# Mutating an antibody against a Telluribacter UvrB/UvrC motif-containing protein

The target is a UvrB/UvrC motif-containing protein from Telluribacter, possibly a single domain of it: MYEYPFEVYTCIVDGTPDNYLCYQLAVALEKEQFELAAYIRDTISQRQQSFEKRVGSCEEEGELIK

The starting antibody Fv, numbered sequentially along each chain: VH: QVKLQQSGAEFVKAGASVKLSCKTSGYTSTILFLHWVKQSPGQGLEWIGEIYTLNGKTNYNQKFKGKATLTVDKSSSTAYMHLNSLTSEDSAVYYCTSLFPVGASWGQGTTVTVSS VL: DIELTQSPLSLPVSLGDQASISCTSSQSLLYNILITVLHWYLQKPGQSPKLLIYTASFRASGVPDRFSGSGSGTDFTLKISRVEAADLGIYFCSQDKDDRATFGGGTKLEIK

Folding the sequences together gives this model.
């Protein structure tokens, strides 16, 4: 059950630092907000995938960013 | 299901340095930050700092800047904390922990005992 | 730094009693409308801390429903219905707002 338009929640999730996303996911699941939980899970995956691509790309192009 | 295994007790002289380890197993992308916490008798829990496990970036409690240095070795999945210039006030149990509910809780702690 | 003040420092109980522990923050711990970044841990004798309650009121996995957390903003409470021997130890509240963690001074739950 959502108190606000869904876009309010996705905007908040988009602006949430990585270290808090796991808390938000756990809370969404406890509240049975499965659409929001799926959005948060996808956000975690996208941020981790984007970070891994950036690191790997630097190595493949001959410069290691440390 | 992330497990945090810490190195054994340290008995060292004042002025020396020590390097504590925290090996992670069963973790993957769900532990983004690894934290270190000091527990002294009568002083409770003090947060020392955190390290982002994917890139090694650190954030320290100002009280521990210059005392503690956090590093990570990704090839061995091991995080380290180096404590320098030890005094009796550094005698404590040191924990590594994820602090967040995902996957892991706390390592078993490493006792550091500093003697003059 | 955000200070957390716990009360009481020691809470003697008989088994089966209800127990209540307070944690007061020097600043609001509301991070956003989704989460409040106040957590509760239990440290049993000789063990490392273990998460009980996260984000003020949500029980961690495997924590019995006789543990409940409540509160918002700056004032938080952990309640234990029917204290058992396994519940004895030191309870800590913690916060991690703004990527800086601090802990309360602890409350020792012990037998009268």

All structures and binding effects described here are computed, and none has been measured.

## What happens with heavy-chain S to F at position 29 and light-chain F to N at position 58?

The mutant is predicted to be harmful relative to the template, meaning the best design so far, here the starting antibody. In CDR-H1, heavy-chain S29 makes a backbone hydrogen bond to target Q48, while light-chain F58 in CDR-L2 rests against target V27 and E30. The mutant has no reliable pose. Added bulk at 29 or the missing ring at 58 could be responsible, and neither mutation is kept.

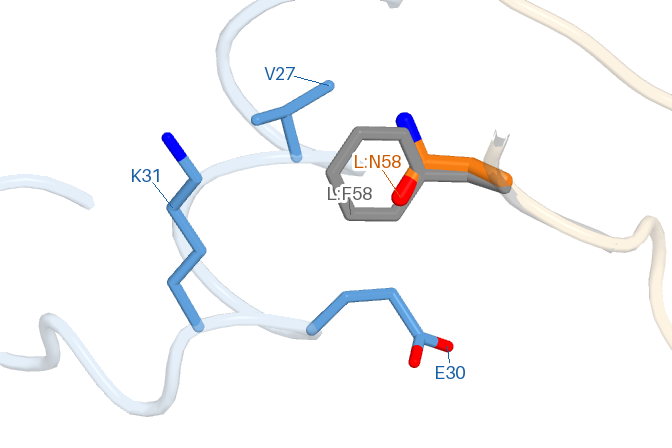
Light-chain F to N at position 58 near target V27, E30 and K31, with the mutant laid onto the template's pose (old side chain gray, new one orange, target residues blue). Each close-up shows one of several predicted models, with close polar atoms joined by dashes; only those that persist from model to model count as bonds in the text.

## What about heavy-chain L to T at position 32, with light-chain F to H at position 58 and D to G at position 96?

This combination is expected to hurt, so the template stands. Heavy-chain L32 lies against target D18, and light-chain F58 covers target V27 and E30. Light-chain D96, in CDR-L3, makes a backbone hydrogen bond to target Y20 and both packs against and hydrogen-bonds to target Y23. Threonine and histidine are more polar than what they replace, and glycine removes a side chain altogether, but without a dependable pose the cause stays open.

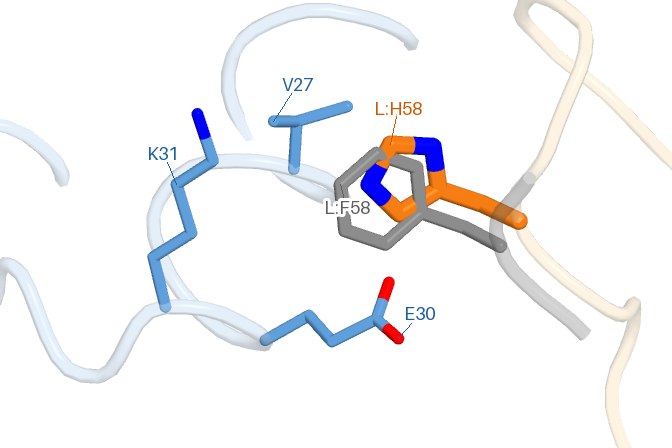
Light-chain F to H at position 58, beside target V27, E30 and K31.

## How does light-chain I to L at position 35 fare?

It is predicted to be harmless but brings no gain, and it is not adopted. Both side chains pack from CDR-L1 against Y20, Y23 and Q24 on a target helix, although the pose shifts. Leucine has the size and hydrophobicity of isoleucine, which may be enough in this setting.

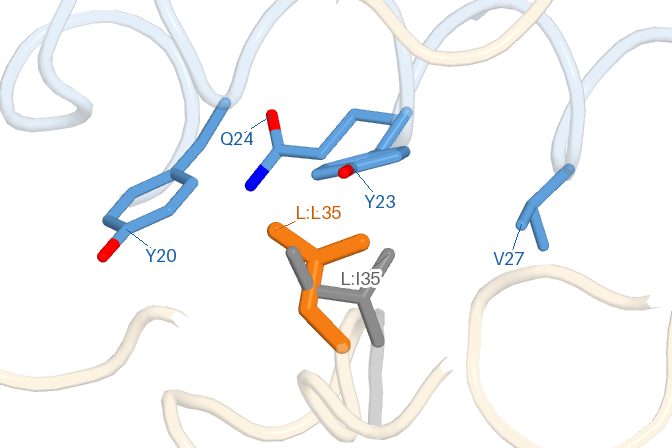
Light-chain I to L at position 35, with target Y20, Y23, Q24 and V27.

## What does light-chain V to L at position 37 do?

The calculation favors it, and this mutant becomes the template. Valine at this CDR-L1 position contacts only target Y20, whereas leucine also reaches target Y23. The longer hydrophobic side chain probably fills the space beside these aromatic rings better. Elsewhere, heavy-chain Y52 gains packing against target F51.

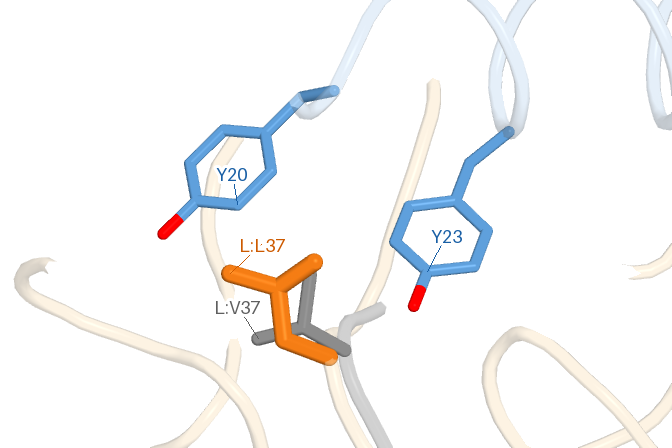
Light-chain V to L at position 37, next to target Y20 and Y23.

## What follows from heavy-chain S to G at position 29 and L to M at position 99?

Together they are expected to help, and both pass into the template. The backbone hydrogen bonds from heavy-chain S29 to target Q48 and from heavy-chain L99, in CDR-H3, to target Y23 give way to faint contacts. Heavy-chain P101 gains packing on target A26, while heavy-chain Y52 loses it on target F51.

These contacts do not readily explain the gain. Glycine frees the backbone and methionine is a pliable side chain, so the loops may settle more comfortably, but neither mutation can be credited alone.

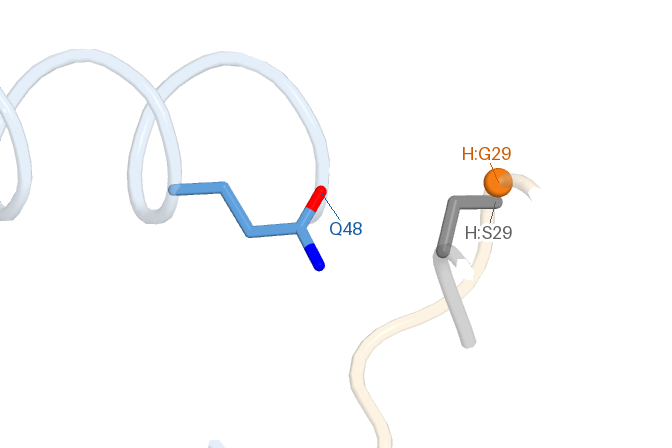
Heavy-chain S to G at position 29, near target Q48.

## How do heavy-chain F to L at position 33 and F to V at position 100 fare with light-chain D to Y at position 98?

The set is disfavored by the calculation and is dropped. Heavy-chain F33 packs against target D18 and N19, whereas leucine only grazes N19. Heavy-chain F100 rests on target C22, but valine finds no lasting contact. Light-chain D98 makes a backbone hydrogen bond to target Y20, which tyrosine merely brushes.

New packing of heavy-chain P101 on target C22 and light-chain Y54 on target Y23 apparently fails to compensate. The smaller heavy-chain side chains may fall short of the helix, though all three sites weaken at once.

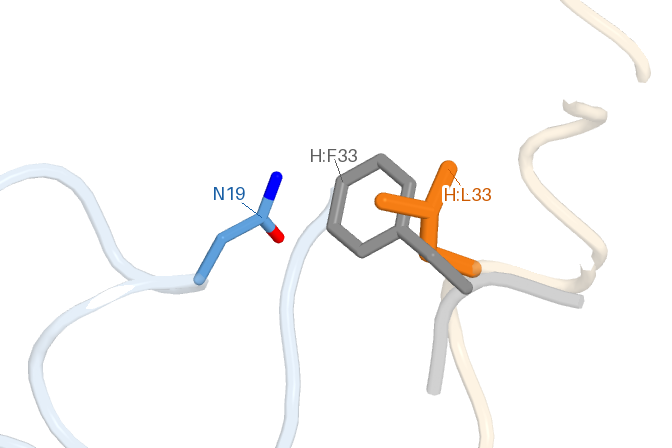
Heavy-chain F to L at position 33 near target N19, with the template laid onto the mutant's pose.

## What about heavy-chain M to F at position 99 and V to T at position 102, with light-chain K to L at position 97?

The predicted effect is neutral, and the template is unchanged. Heavy-chain 99 stays in marginal contact with target Y23, as does light-chain 97 with target Y20, which may explain the tolerance. Heavy-chain V102 packs on target A26, while the similarly shaped but polar threonine hardly meets it. Heavy-chain P101 picks up target C22 and heavy-chain L54 lets go of target Q48, so gains and losses may cancel.

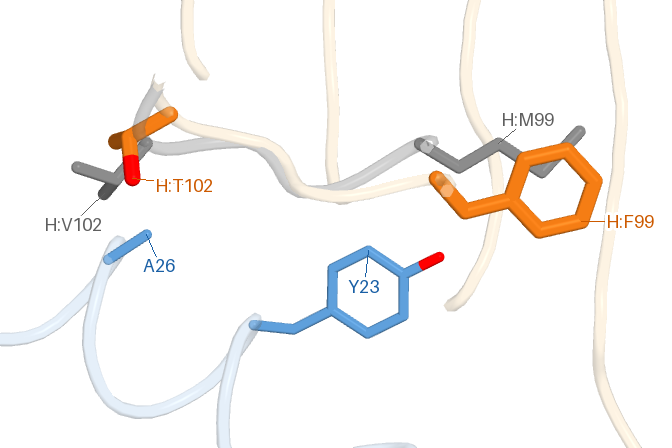
Heavy-chain V to T at position 102 and M to F at position 99, with target Y23 and A26.

## How does light-chain I to L at position 35 fare on the current template?

Here it is predicted to be harmful, and isoleucine stays. Either residue packs against target Y20, Y23 and Q24, so the contacts offer no explanation. The template has acquired light-chain L37 and heavy-chain G29 and M99 since this mutation proved neutral, and these may leave less room for a differently branched side chain.

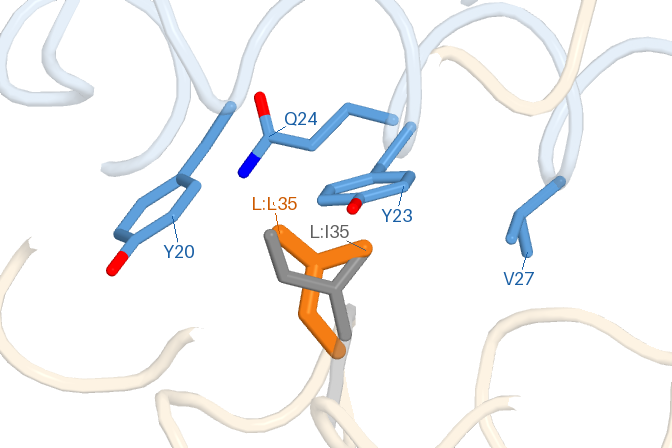
Light-chain I to L at position 35, shown against target Y20, Y23, Q24 and V27.

## What if light-chain Y to F at position 31 accompanies I to L at position 35?

The pair is expected to hurt and is set aside. Losing the hydroxyl at light-chain 31 leaves its ring packed on target P17 and Y20. Light-chain L35 keeps target Y23 and Q24 but loses Y20, and heavy-chain P101 comes away from target Y23 and A26. Leucine at 35 is the likelier cause, since it is disfavored alone on this template.

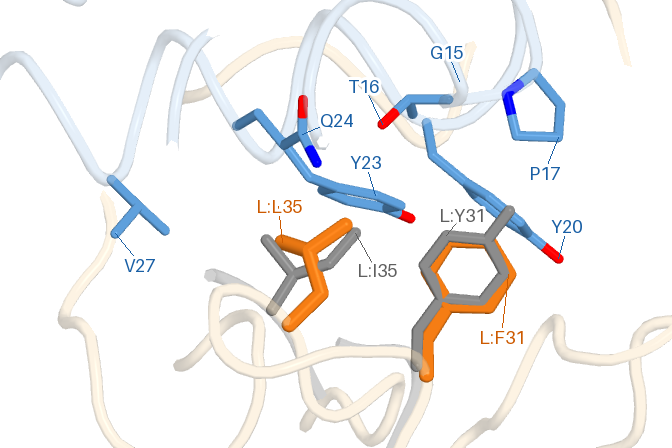
Light-chain I to L at position 35 and Y to F at position 31, with target residues including P17, Y20, Y23 and Q24.

## What does heavy-chain L to Y at position 54 do?

The calculation sees no real difference, so leucine remains. In CDR-H2, leucine packs against target Q48. Tyrosine instead lies against target F51 and E52, farther along that helix, and hydrogen-bonds to E52. Its ring and hydroxyl suit an aromatic and an acidic neighbor, but this seems to be an even trade.

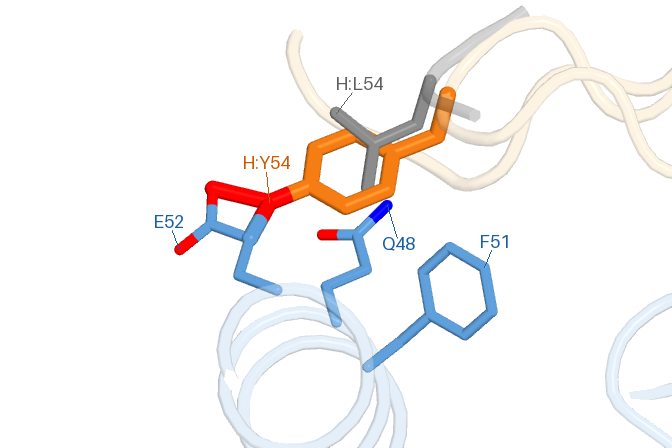
Heavy-chain L to Y at position 54, with target Q48, F51 and E52.

## What comes of heavy-chain P to L at position 101 with light-chain Y to F at position 31?

The mutant is predicted to be harmless, though no better, and is not carried forward. Heavy-chain P101 packs on target Y23 and A26, and leucine retains only A26. Heavy-chain L54 and F100 also lose their packing on target Q48 and C22 respectively, at surprisingly little cost. Light-chain F31 again holds target P17 and Y20, suggesting that the ring matters more than the hydroxyl.

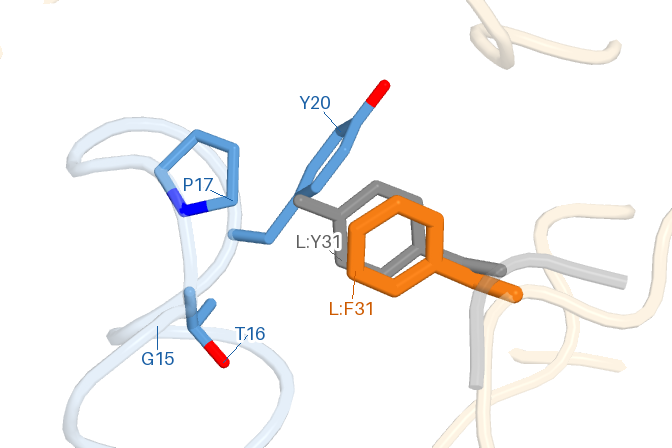
Light-chain Y to F at position 31, with target G15, T16, P17 and Y20.

## How does heavy-chain I to L at position 31 fare with light-chain N to G at position 32 and K to G at position 97?

The calculation strongly disfavors this mutant, and the template is retained. Beforehand, light-chain N32 packs on target I12, light-chain K97 skims target Y20, and heavy-chain I31 has no stable contact. Afterward, no trustworthy pose emerges. Glycines might loosen CDR-L1 and CDR-L3, which both face the target, but the individual effects cannot be separated.

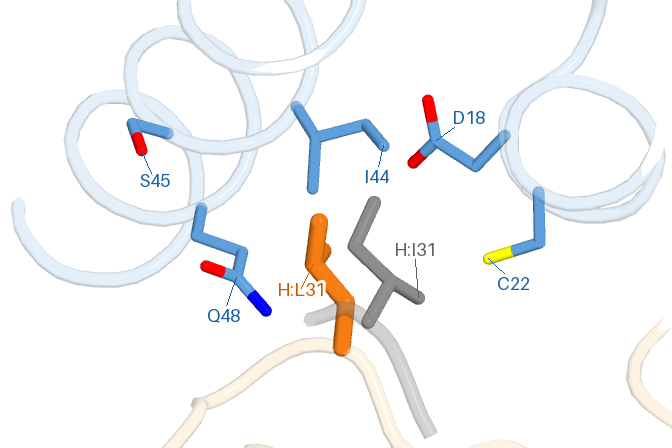
Heavy-chain I to L at position 31 near target D18, C22, I44, S45 and Q48, with the mutant laid onto the template's pose.

## What happens with heavy-chain F to L at position 100, plus light-chain F to W at position 58 and D to N at position 96?

The combination is predicted to be helpful, and all three mutations enter the template. Heavy-chain L100 preserves the packing on target C22. Light-chain F58 contacts target V27, E30 and K31, while tryptophan concentrates on E30 and K31, whose long side chains can lie against a broad ring. Light-chain N96 keeps the hydrogen bonds to target Y20 and Y23 without aspartate's charge, though it no longer packs on Y23.

Elsewhere, heavy-chain T30 gains a backbone hydrogen bond to target Q48, heavy-chain P101 reaches target C22, and light-chain Y54 hydrogen-bonds to target E30. Light-chain I35 loses its packing on target Y20, and light-chain H39 its hydrogen bond to target Y23. Shedding a negative charge could suit this acidic target, but the credit belongs to the set.

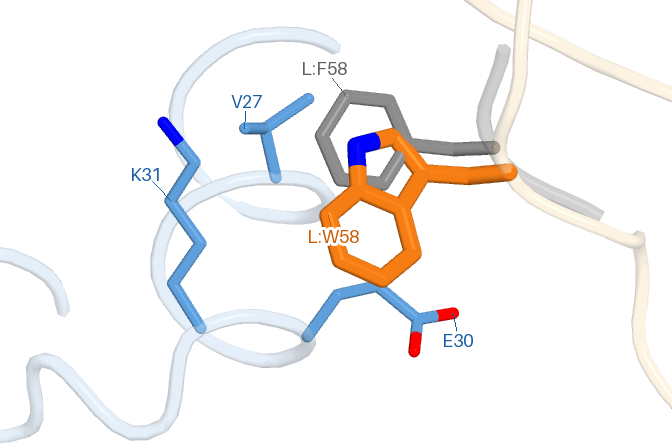
Light-chain F to W at position 58, with target V27, E30 and K31.

## What does light-chain L to I at position 37 do?

It is expected to hurt badly, so leucine stays. Both residues pack on target Y20, and light-chain I35 even gains target V27, leaving the large drop unexplained by contacts. Isoleucine, like the original valine, branches right beside the backbone, and that shape may fit here less well than leucine's.

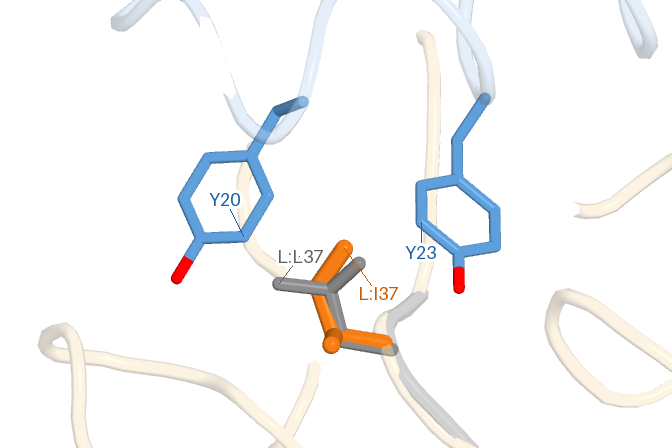
Light-chain L to I at position 37, beside target Y20 and Y23.

## What about light-chain W to N at position 58?

This mutation is disfavored by the calculation and is not kept. Tryptophan packs against target E30 and K31, whereas asparagine makes only glancing contact with target V27 and E30. The hydrogen bond from light-chain Y54 to target E30 disappears too. A small polar side chain probably cannot cover this stretch of helix as a large ring does.

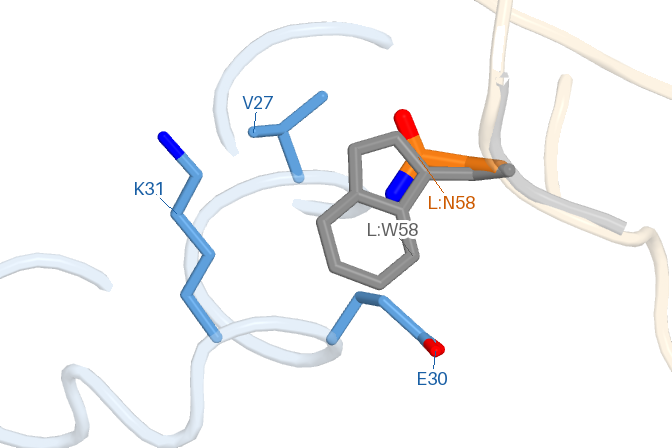
Light-chain W to N at position 58, near target V27, E30 and K31.

## What follows from light-chain Y to E at position 54 and R to S at position 59?

The pair is predicted to be very harmful, and the template holds. Light-chain Y54, a framework residue, packs on target A26 and hydrogen-bonds to target E30, which light-chain R59 touches lightly. The mutant cannot be placed with confidence. Replacing a ring with a negative charge while removing a positive one could repel E30, although neither mutation is tried alone.

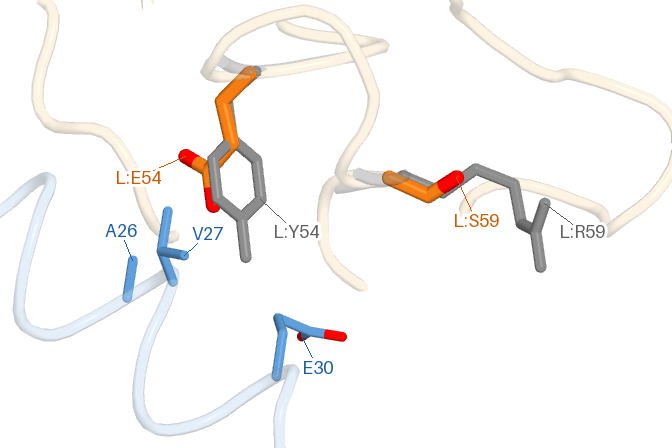
Light-chain Y to E at position 54 and R to S at position 59, with target A26, V27 and E30.

## Which design comes out best?

The last template does, and the calculation favors it by a wide margin over the start, with moderate confidence in its interface. Its heavy chain carries S to G at position 29, L to M at position 99 and F to L at position 100. Its light chain carries V to L at position 37, F to W at position 58 and D to N at position 96.

Its sequence is: VH: QVKLQQSGAEFVKAGASVKLSCKTSGYTGTILFLHWVKQSPGQGLEWIGEIYTLNGKTNYNQKFKGKATLTVDKSSSTAYMHLNSLTSEDSAVYYCTSMLPVGASWGQGTTVTVSS VL: DIELTQSPLSLPVSLGDQASISCTSSQSLLYNILITLLHWYLQKPGQSPKLLIYTASWRASGVPDRFSGSGSGTDFTLKISRVEAADLGIYFCSQNKDDRATFGGGTKLEIK

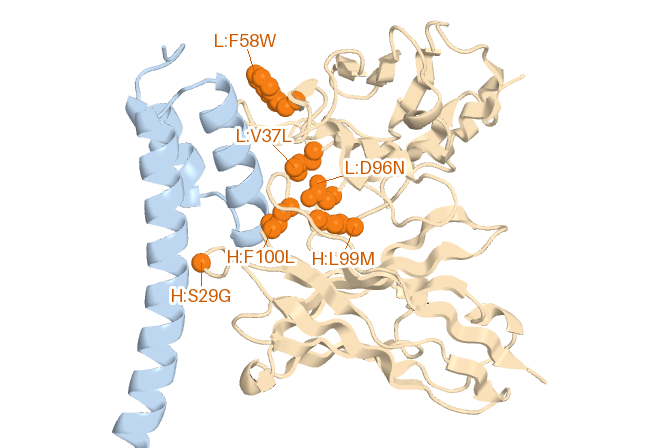
The final complex, with the target pale blue, the antibody pale orange and the side chains that differ from the start as orange spheres.

## What does this target want from a binder?

The predictions favor close packing along the target helix from D18 to K31, centered on Y20 and Y23. There they prefer leucine at light-chain 37 and isoleucine at light-chain 35, with light-chain N96 supplying hydrogen bonds. Target E30 and K31 suit a large aromatic at light-chain 58, supported by light-chain Y54. Target C22 is met by hydrophobic heavy-chain L100 and P101, and target D18 and N19 by the ring of heavy-chain F33.

At the edges, light-chain residues 32 to 34 cover target I12, and heavy-chain 54 accepts leucine or tyrosine near target Q48 and F51. Light-chain 31 appears to tolerate either tyrosine or phenylalanine.

The predictions argue against a side chain branched beside the backbone at light-chain 37 and a small polar one at light-chain 58. Less directly, they discourage negative charge facing target E30 and glycines in the light-chain contact loops. Even swapping leucine and isoleucine can be costly at the center of this interface.